Interface edits in a minibinder against a Veillonellaceae cytokinin riboside 5'-monophosphate phosphoribohydrolase

The binder covered a surface formed by two alanine-rich helices and their neighboring loops on the target, a cytokinin riboside 5'-monophosphate phosphoribohydrolase from Veillonellaceae.

Target sequence: MTTYKNITVYCGSHFGNDGAFASLAARLGEALGKGGFHMIYGGGTVGLMGLAADAAMAAGGRVTGIIPRVFIEKEQAHRGITELLEVPDMVTRKQTLIESGDAFIVLPGGIGTLEELADTFSHYRIYAAPGSRPPILIANIDGIYDPLKVLFQNWLALGFIEKEDLSSIHFCSSLEEIMKILEK

Starting binder, 64 residues: MEEELRDIMVELADFKEKYKKKGDKQFYYYARSALEFADHLSNNPDKVTEDDIDVLRSRIKKLR

Backbone model:
Amino acid sequence: MTTYKNITVYCGSHFGNDGAFASLAARLGEALGKGGFHMIYGGGTVGLMGLAADAAMAAGGRVTGIIPRVFIEKEQAHRGITELLEVPDMVTRKQTLIESGDAFIVLPGGIGTLEELADTFSHYRIYAAPGSRPPILIANIDGIYDPLKVLFQNWLALGFIEKEDLSSIHFCSSLEEIMKILEK
Amino acid sequence: MEEELRDIMVELADFKEKYKKKGDKQFYYYARSALEFADHLSNNPDKVTEDDIDVLRSRIKKLR
Repeated sequence: MTTYKNITVYCGSHFGNDGAFASLAARLGEALGKGGFHMIYGGGTVGLMGLAADAAMAAGGRVTGIIPRVFIEKEQAHRGITELLEVPDMVTRKQTLIESGDAFIVLPGGIGTLEELADTFSHYRIYAAPGSRPPILIANIDGIYDPLKVLFQNWLALGFIEKEDLSSIHFCSSLEEIMKILEK
Repeated sequence: MEEELRDIMVELADFKEKYKKKGDKQFYYYARSALEFADHLSNNPDKVTEDDIDVLRSRIKKLR
């Protein structure tokens, strides 16, 4: 069994207003660092991004941030992580985040997080056979992504995606479920 | 919980300044993100949970 090593984490630049989100972000960062995983993310210090990255660093993990020049101030680029890669634009950021990851974790977030999820799902649906697709682990904490799960099932029922397209998509309700998949 | 949060914020601010002066970037950011989270919680006191406080307690323990 191949062990996942490079974990791209998509998450919100805000904390949200549910305490489970921050707890999850901090615990995930710690678990990735302790587990020897390389965390790859958007490179900011704000919100859930900062909580996760700092926890991973404090646990002894490697953390790489990918931040476009236009967002250096807005996301307050994290200069305390292992590596900060400044890229010219959002297109390059999104592609680099996808290409860097062996597995993908989607934490609570808003439209930008959803865009990153959709981009990753679309990318591997187009360019990889179902058995070759890395796992996309959606942290469905307190049901934040229940509407998305319903949407994917509707697409399946309506014929816009195949069952095999969803085989790499995992709606997880806990950190324990996420780590169980990553540690296979 | 509000009183503990206030004490936590004071302690995190002290750690942030301590590690800034020492040039310890890792612990500086570790304290800084915890303080930003604590400040967020202080502005939303009705939504603060024990899990939130546990995140902050864990940070303080490691910073000591």

All structures, and all judgments of whether an edit strengthened, weakened or preserved binding, were computed rather than measured.

In the starting model, binder helix 2 supplied most of the interface, running from Q26 against target M57 to H40 against target F15. Helix 3 added contacts through V55, R59 and K62. Each design was made from the best one so far, called the parent, and edits were carried forward only where stated. All edited positions belong to the binder.

Design 1 combined Q26->P, K47->L and R59->F, and its predicted interface was far worse than that of the parent. Binder Q26 had rested on target M57 and hydrogen-bonded to its backbone, the loop residue K47 had lain against target N17, and R59 had hydrogen-bonded to the backbone of target L51. None of the new side chains could donate a hydrogen bond, but the variant could not be placed reliably, leaving the cause unresolved.

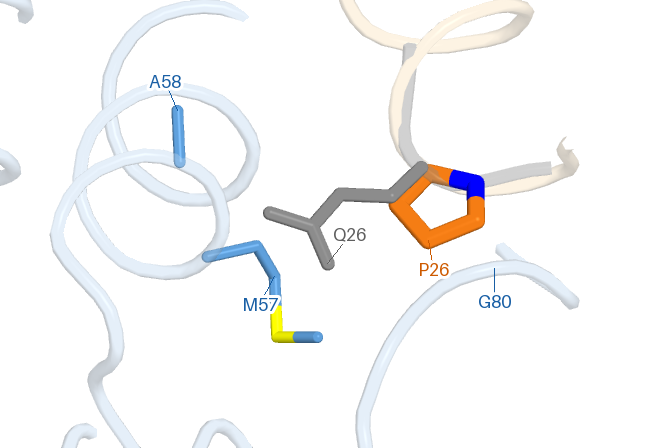
Q26->P overlaid on the parent's pose near target M57, A58 and G80, with the old side chain gray, the new one orange and target residues blue. Here and below, any dashes link polar atoms that lie close in one sampled model; the text follows the consensus of the predictions, so the two can differ.

In design 2, K25->E with S58->E appeared detrimental to predicted binding. Position 25, in helix 2, only grazed target R79 and G80 as either lysine or glutamate, and position 58, in helix 3, made no lasting contact before or after. The contacts did not explain the decline.

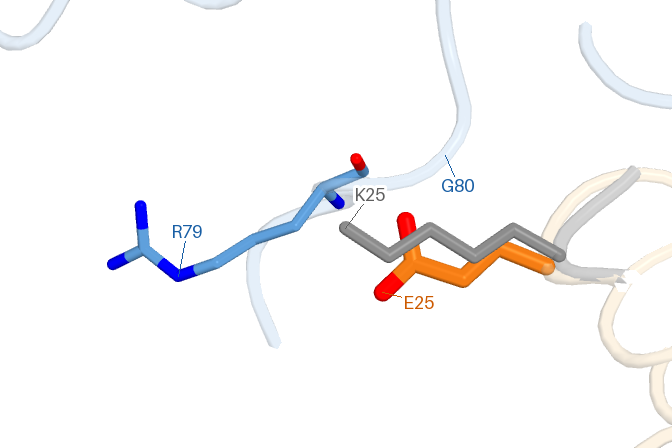
K25->E beside target R79 and G80.

Design 3, carrying Y29->H and E36->N in helix 2, had much lower predicted affinity than the parent. Binder Y29 had spanned target loop residues T45, H78 and G80, whereas histidine retained only H78. Position 36 went from brushing target F15 and T45 to brushing F15 alone. The smaller ring at 29 may have covered the loops too sparsely, although the edits were not separated.

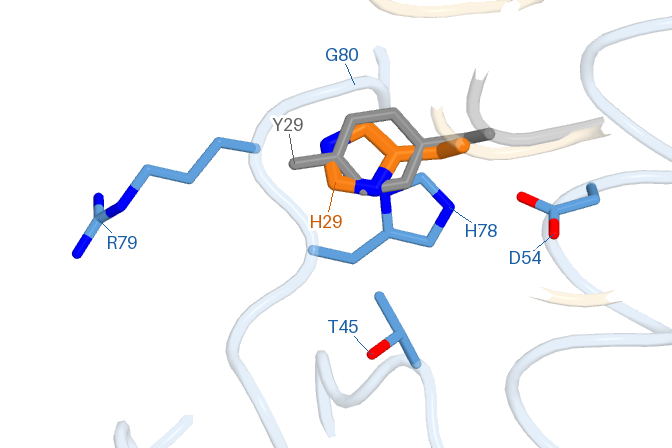
Y29->H among target T45, D54, H78 and G80.

For design 4, our calculations indicated that Y30->F, K47->L and S58->E strongly disfavored complex formation. Binder Y30 had lain against target D54 and A58, and K47 against target N17, while S58 had no stable partner. No dependable model of the complex emerged, so the loss could not be traced to any one edit.

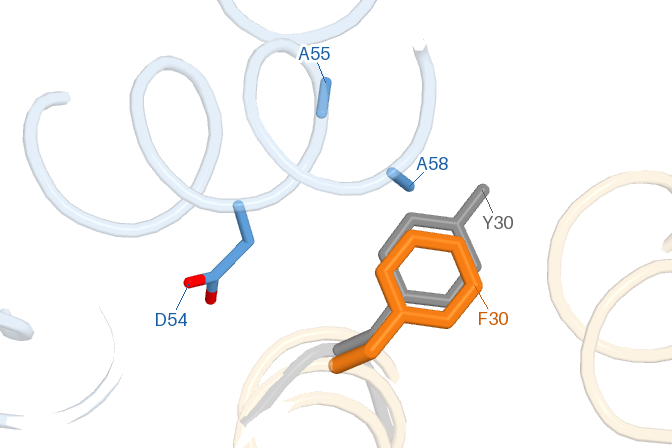
Y30->F beside target D54, A55 and A58.

With D51->N and D52->N, design 5 was predicted to bind much less tightly. These helix 3 aspartates had only skimmed target S23 and G19, respectively, and the variant's placement was uncertain. Asparagine preserves size while removing negative charge, so charge may have mattered, but such faint contacts offered little explanation.

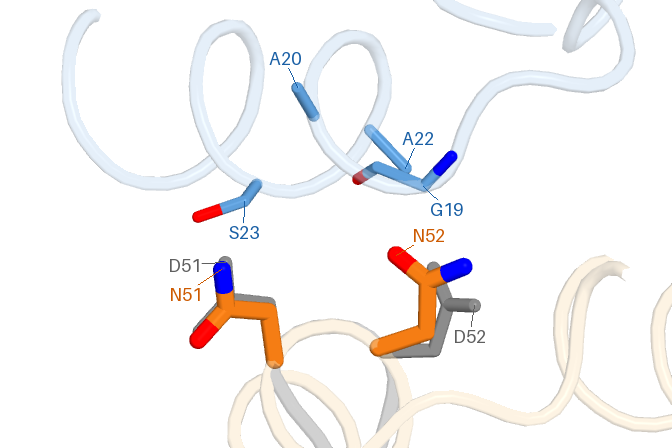
D51->N and D52->N overlaid on the parent's pose near target G19 and S23.

Design 6 introduced E36->D, D52->N and V55->L, giving a computed interface far poorer than the parent's. Binder V55 had sat against target S23 and A26, while E36 and D52 had made only glancing contacts. Leucine may have been too long to fit so close to the target helix, though there was no trustworthy bound structure in which to check this.

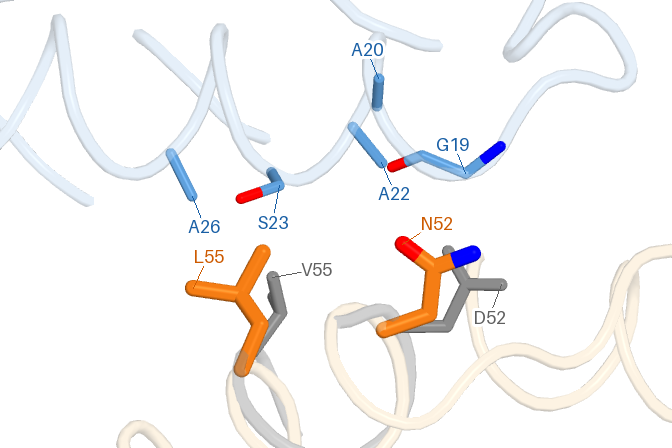
V55->L and D52->N overlaid on the parent's pose near target G19, S23 and A26.

In design 7, S33->R with D52->N appeared highly detrimental to modelled binding. Binder S33, in the middle of the contact face of helix 2, had hydrogen-bonded to target D54. Arginine can pair with aspartate in principle, yet the variant found no well-defined position. Crowding at 33 was a plausible cause, with D52->N possibly contributing.

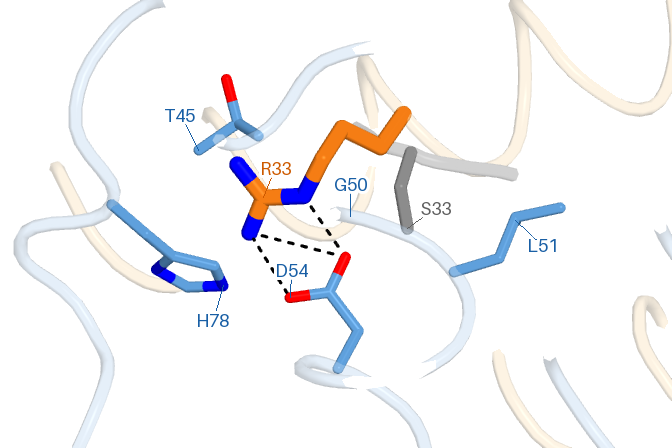
S33->R among target T45, G50, L51 and D54.

Design 8, carrying S33->H and F37->I, fell far below the parent in expected affinity. The edits replaced the serine that bonded to target D54 with a bulky ring, and removed the aromatic ring that had covered target F15, A22 and L51. Either could have spoiled the fit, but the new contacts could not be established.

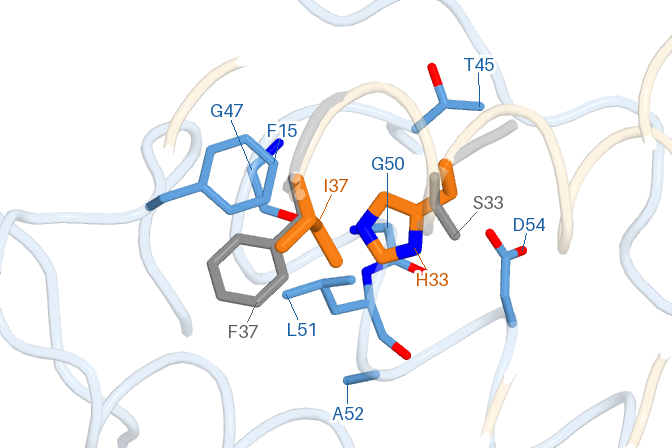
S33->H and F37->I overlaid on the parent's pose near target F15, L51 and D54.

For design 9, calculations indicated that Y30->R and R59->Y weighed heavily against complex formation. In the parent, Y30 had covered target D54 and A58, and R59 had bonded to the backbone of target L51. The variant gave no reliable arrangement. A charged side chain at 30 may have suited the nearby alanines poorly despite the neighboring aspartate, but its effect was not isolated.

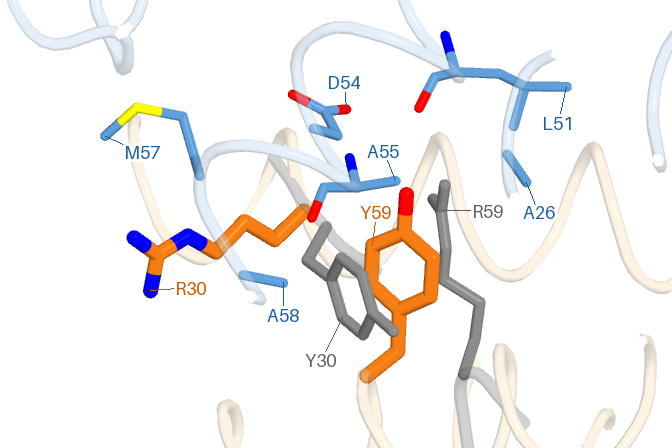
R59->Y and Y30->R near target A26, L51, D54 and A58.

With Q26->P, Y30->F and E36->M, design 10 was predicted to bind more tightly, and it became the parent. Binder P26 stayed against target M57 without the former hydrogen bond. F30 kept target D54 and A58 and added A55, and M36 settled on target V46, whereas glutamate had only brushed F15 and T45. Elsewhere, binder F27 gained contact with target A58, R59 came to rest on target L51, and K62 left target A58 to form a salt bridge with E30.

All three edits reduced polarity, which plausibly suited these methionine, alanine and valine partners, although none could be credited individually. Q26->P and Y30->F had each appeared in an unfavorable design, showing that a poor combination need not rule out its members.

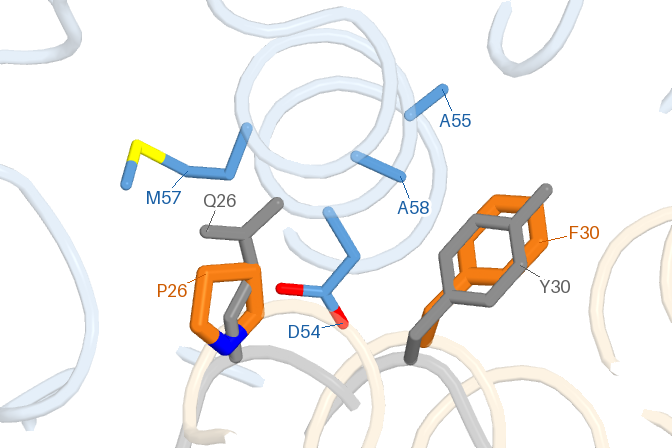
Y30->F and Q26->P beside target D54, A55, M57 and A58.

Design 11 added Y29->N and D52->N, and its predicted interface was far worse than that of the new parent. Binder N29 kept target H78 but lost G80, while position 52 still only grazed target G19. Hydrogen bonds from binder R32 to target Q76 and from H40 to the target G16 backbone disappeared, although K47 gained one to target N17. As in design 3, a smaller residue at 29 covered less of the loop, which may have loosened helix 2.

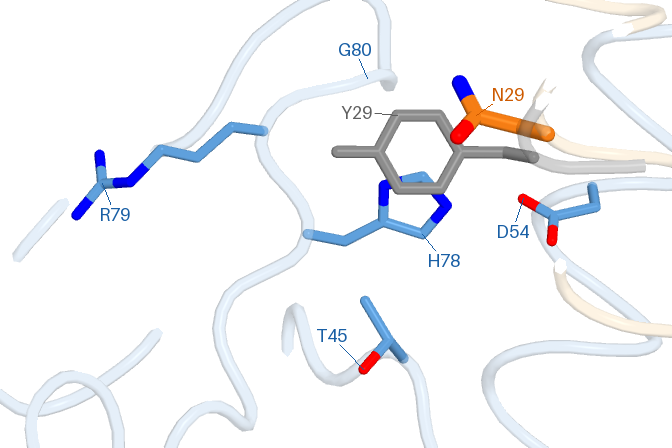
Y29->N among target T45, D54, H78 and G80.

In design 12, P26->F with R59->M appeared very damaging to computed binding. Binder P26 had touched target M57, and R59 had both rested on and hydrogen-bonded to target L51. The variant could not be positioned with confidence. Excess bulk at 26 and a poor fit of methionine at 59 were both possible explanations.

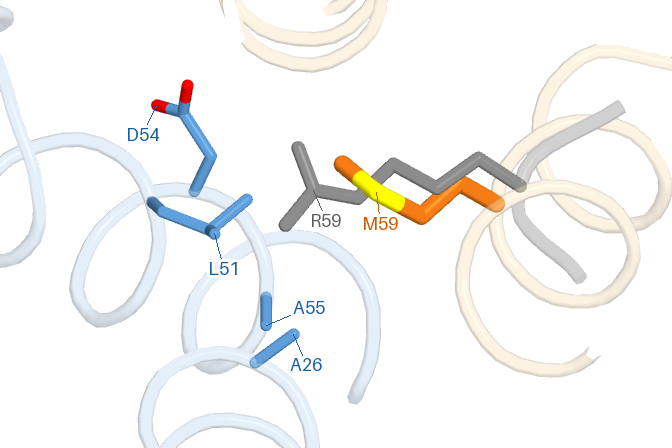
R59->M near target A26, L51, D54 and A55.

Design 13, carrying K25->E, P26->F and K62->N, had much lower modelled affinity than the parent. Binder K25 had been peripheral, but the other edits put a large ring where proline had met target M57 and removed the charge that paired with target E30. Either change might have been costly, and the bound geometry remained unresolved.

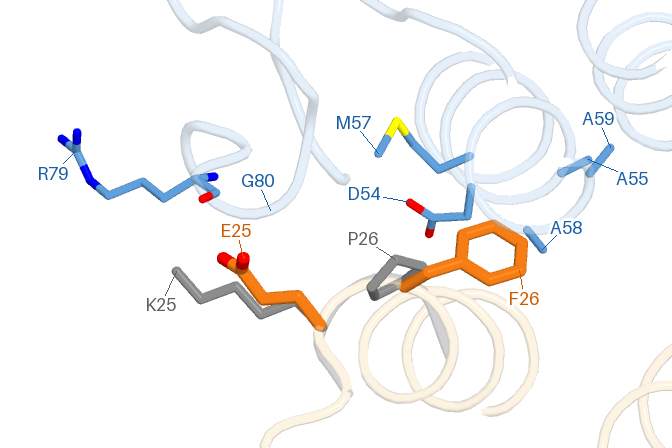
P26->F and K25->E overlaid on the parent's pose near target M57, A58, R79 and G80.

For design 14, our calculations indicated that Y29->L and H40->K strongly disfavored association. Binder Y29 had lain on target H78 and G80, while H40 had leaned on target F15 and bonded to the G16 backbone. No credible complex was obtained. Flat rings may have suited the loops at both ends of the site better than these aliphatic replacements.

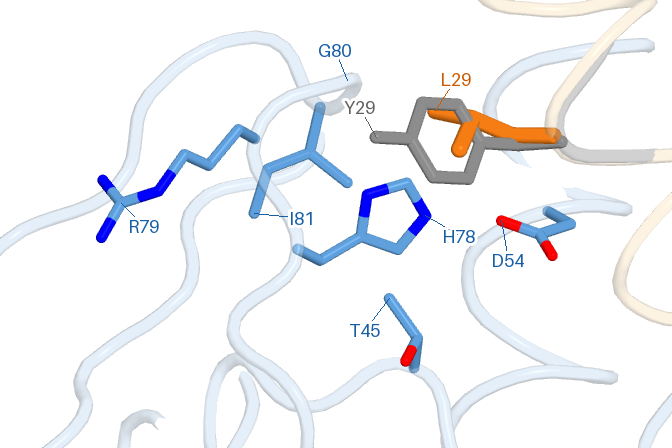
Y29->L overlaid on the parent's pose near target T45, H78 and G80.

With F30->V and D52->N, design 15 was expected to bind far less tightly. Binder F30 had spread across target D54, A55 and A58. Valine is shorter and less favorable in a helix, so it may have covered this patch poorly. Its contacts were undetermined, however, and D52->N, near target G19, again confounded the comparison.

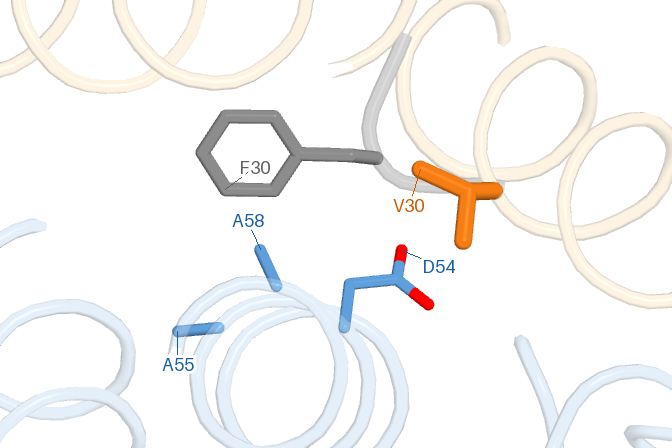
F30->V beside target D54, A55 and A58.

Design 16 combined F27->M and R32->S in helix 2, and its computed interface was much worse than the parent's. Methionine only skimmed target A58, on which F27 had rested, and serine lost the hydrogen bond that R32 had made to target Q76. Binder M36 also lost contact with target V46, suggesting that the disturbance extended along the helix.

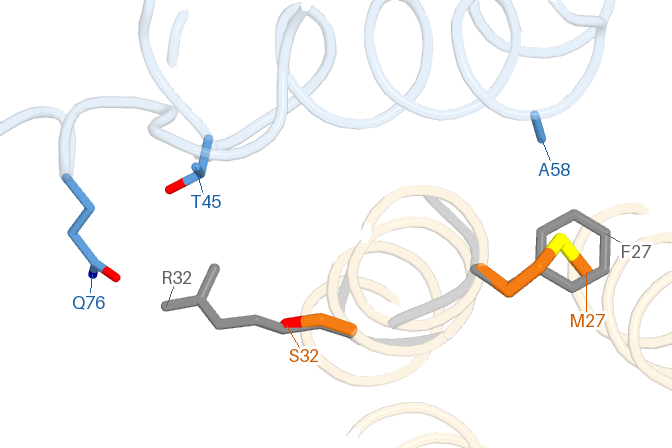
F27->M and R32->S near target T45, A58 and Q76.

In design 17, K47->L with R59->F appeared beneficial to predicted binding, and both edits were carried forward. Binder F59 gave up arginine's backbone hydrogen bond but kept target L51 and added A22 and A26. L47 just brushed target N17, where lysine had made no lasting contact in the parent. Helix 2 contacts also shifted: Y29 gained target D54, and F30 and S33 gained target L51, while F30 lost target A58 and R32 lost its bond to target Q76.

The contacts suggested that an aromatic ring suited the nonpolar patch between the target helices, although the edits were not tested separately. The same pair had fared badly alongside Q26->P in design 1, so its benefit apparently depended on binder F30, M36 or both.

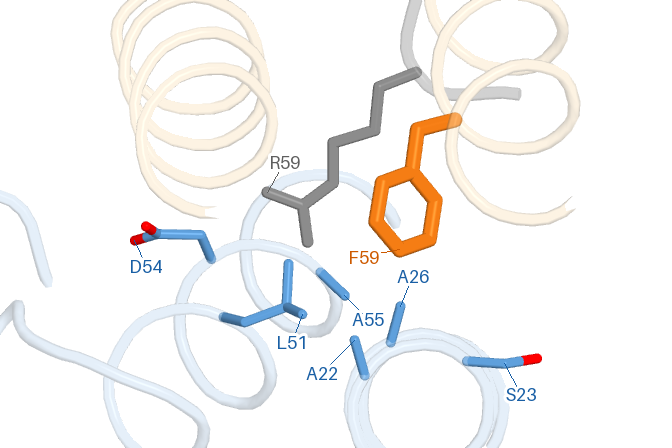
R59->F among target A22, A26, L51 and A55.

Design 18, carrying P26->Y and R32->S, had far lower predicted affinity than its parent. Binder P26 had rested on target M57, whereas R32 by then only grazed target T45. The variant's position was uncertain. The result resembled those with phenylalanine at 26, consistent with limited room there, but R32->S had also featured in an earlier decline.

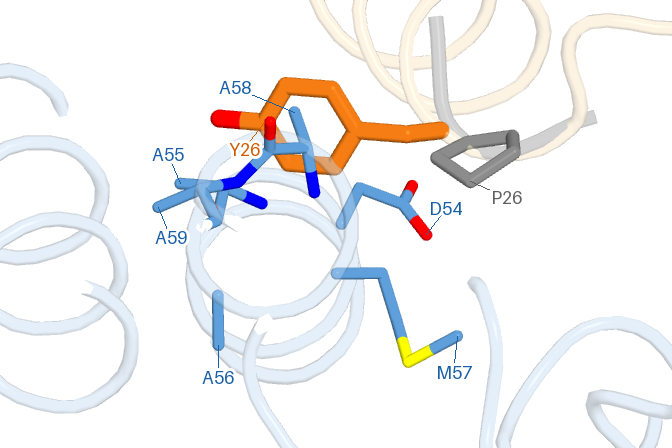
P26->Y overlaid on the parent's pose near target D54, M57 and A58.

Design 17 was the best overall, combining Q26->P, Y30->F, E36->M, K47->L and R59->F. Its predicted binding was far better than that of the starting binder, and its interface was modelled with confidence.

Final binder sequence: MEEELRDIMVELADFKEKYKKKGDKPFYYFARSALMFADHLSNNPDLVTEDDIDVLRSFIKKLR

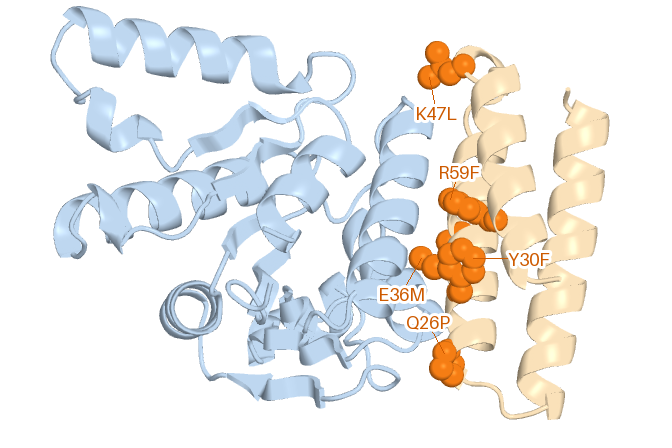
The whole final complex, with the target pale blue, the binder pale orange and side chains that differ from the start as orange spheres.

Overall, the predictions favored nonpolar coverage of the target's two helices. Binder F30 lay on target L51, D54 and A55, F59 on target A22, A26 and L51, and F27 on target A58, flanked by the compact P26 on target M57 and V55 on target S23. Toward the loops, they favored rings and a flexible hydrophobic chain: binder Y29 on target H78 and G80, F37 and H40 around target F15, and M36 across target F15 and V46. The favored design also held a few polar links, with hydrogen bonds from the small S33 to target D54, from H40 to the target G16 backbone and from D52 to the target G19 backbone, and a salt bridge from K62 to target E30.

The predictions disfavored binders with bulky residues at 26 or 33, smaller residues at 29, nonaromatic residues at 30, serine at 32 or asparagine at 52. Because every edit was made in combination, these preferences remain inferences, and an edit that fared poorly in one setting could be favored in another.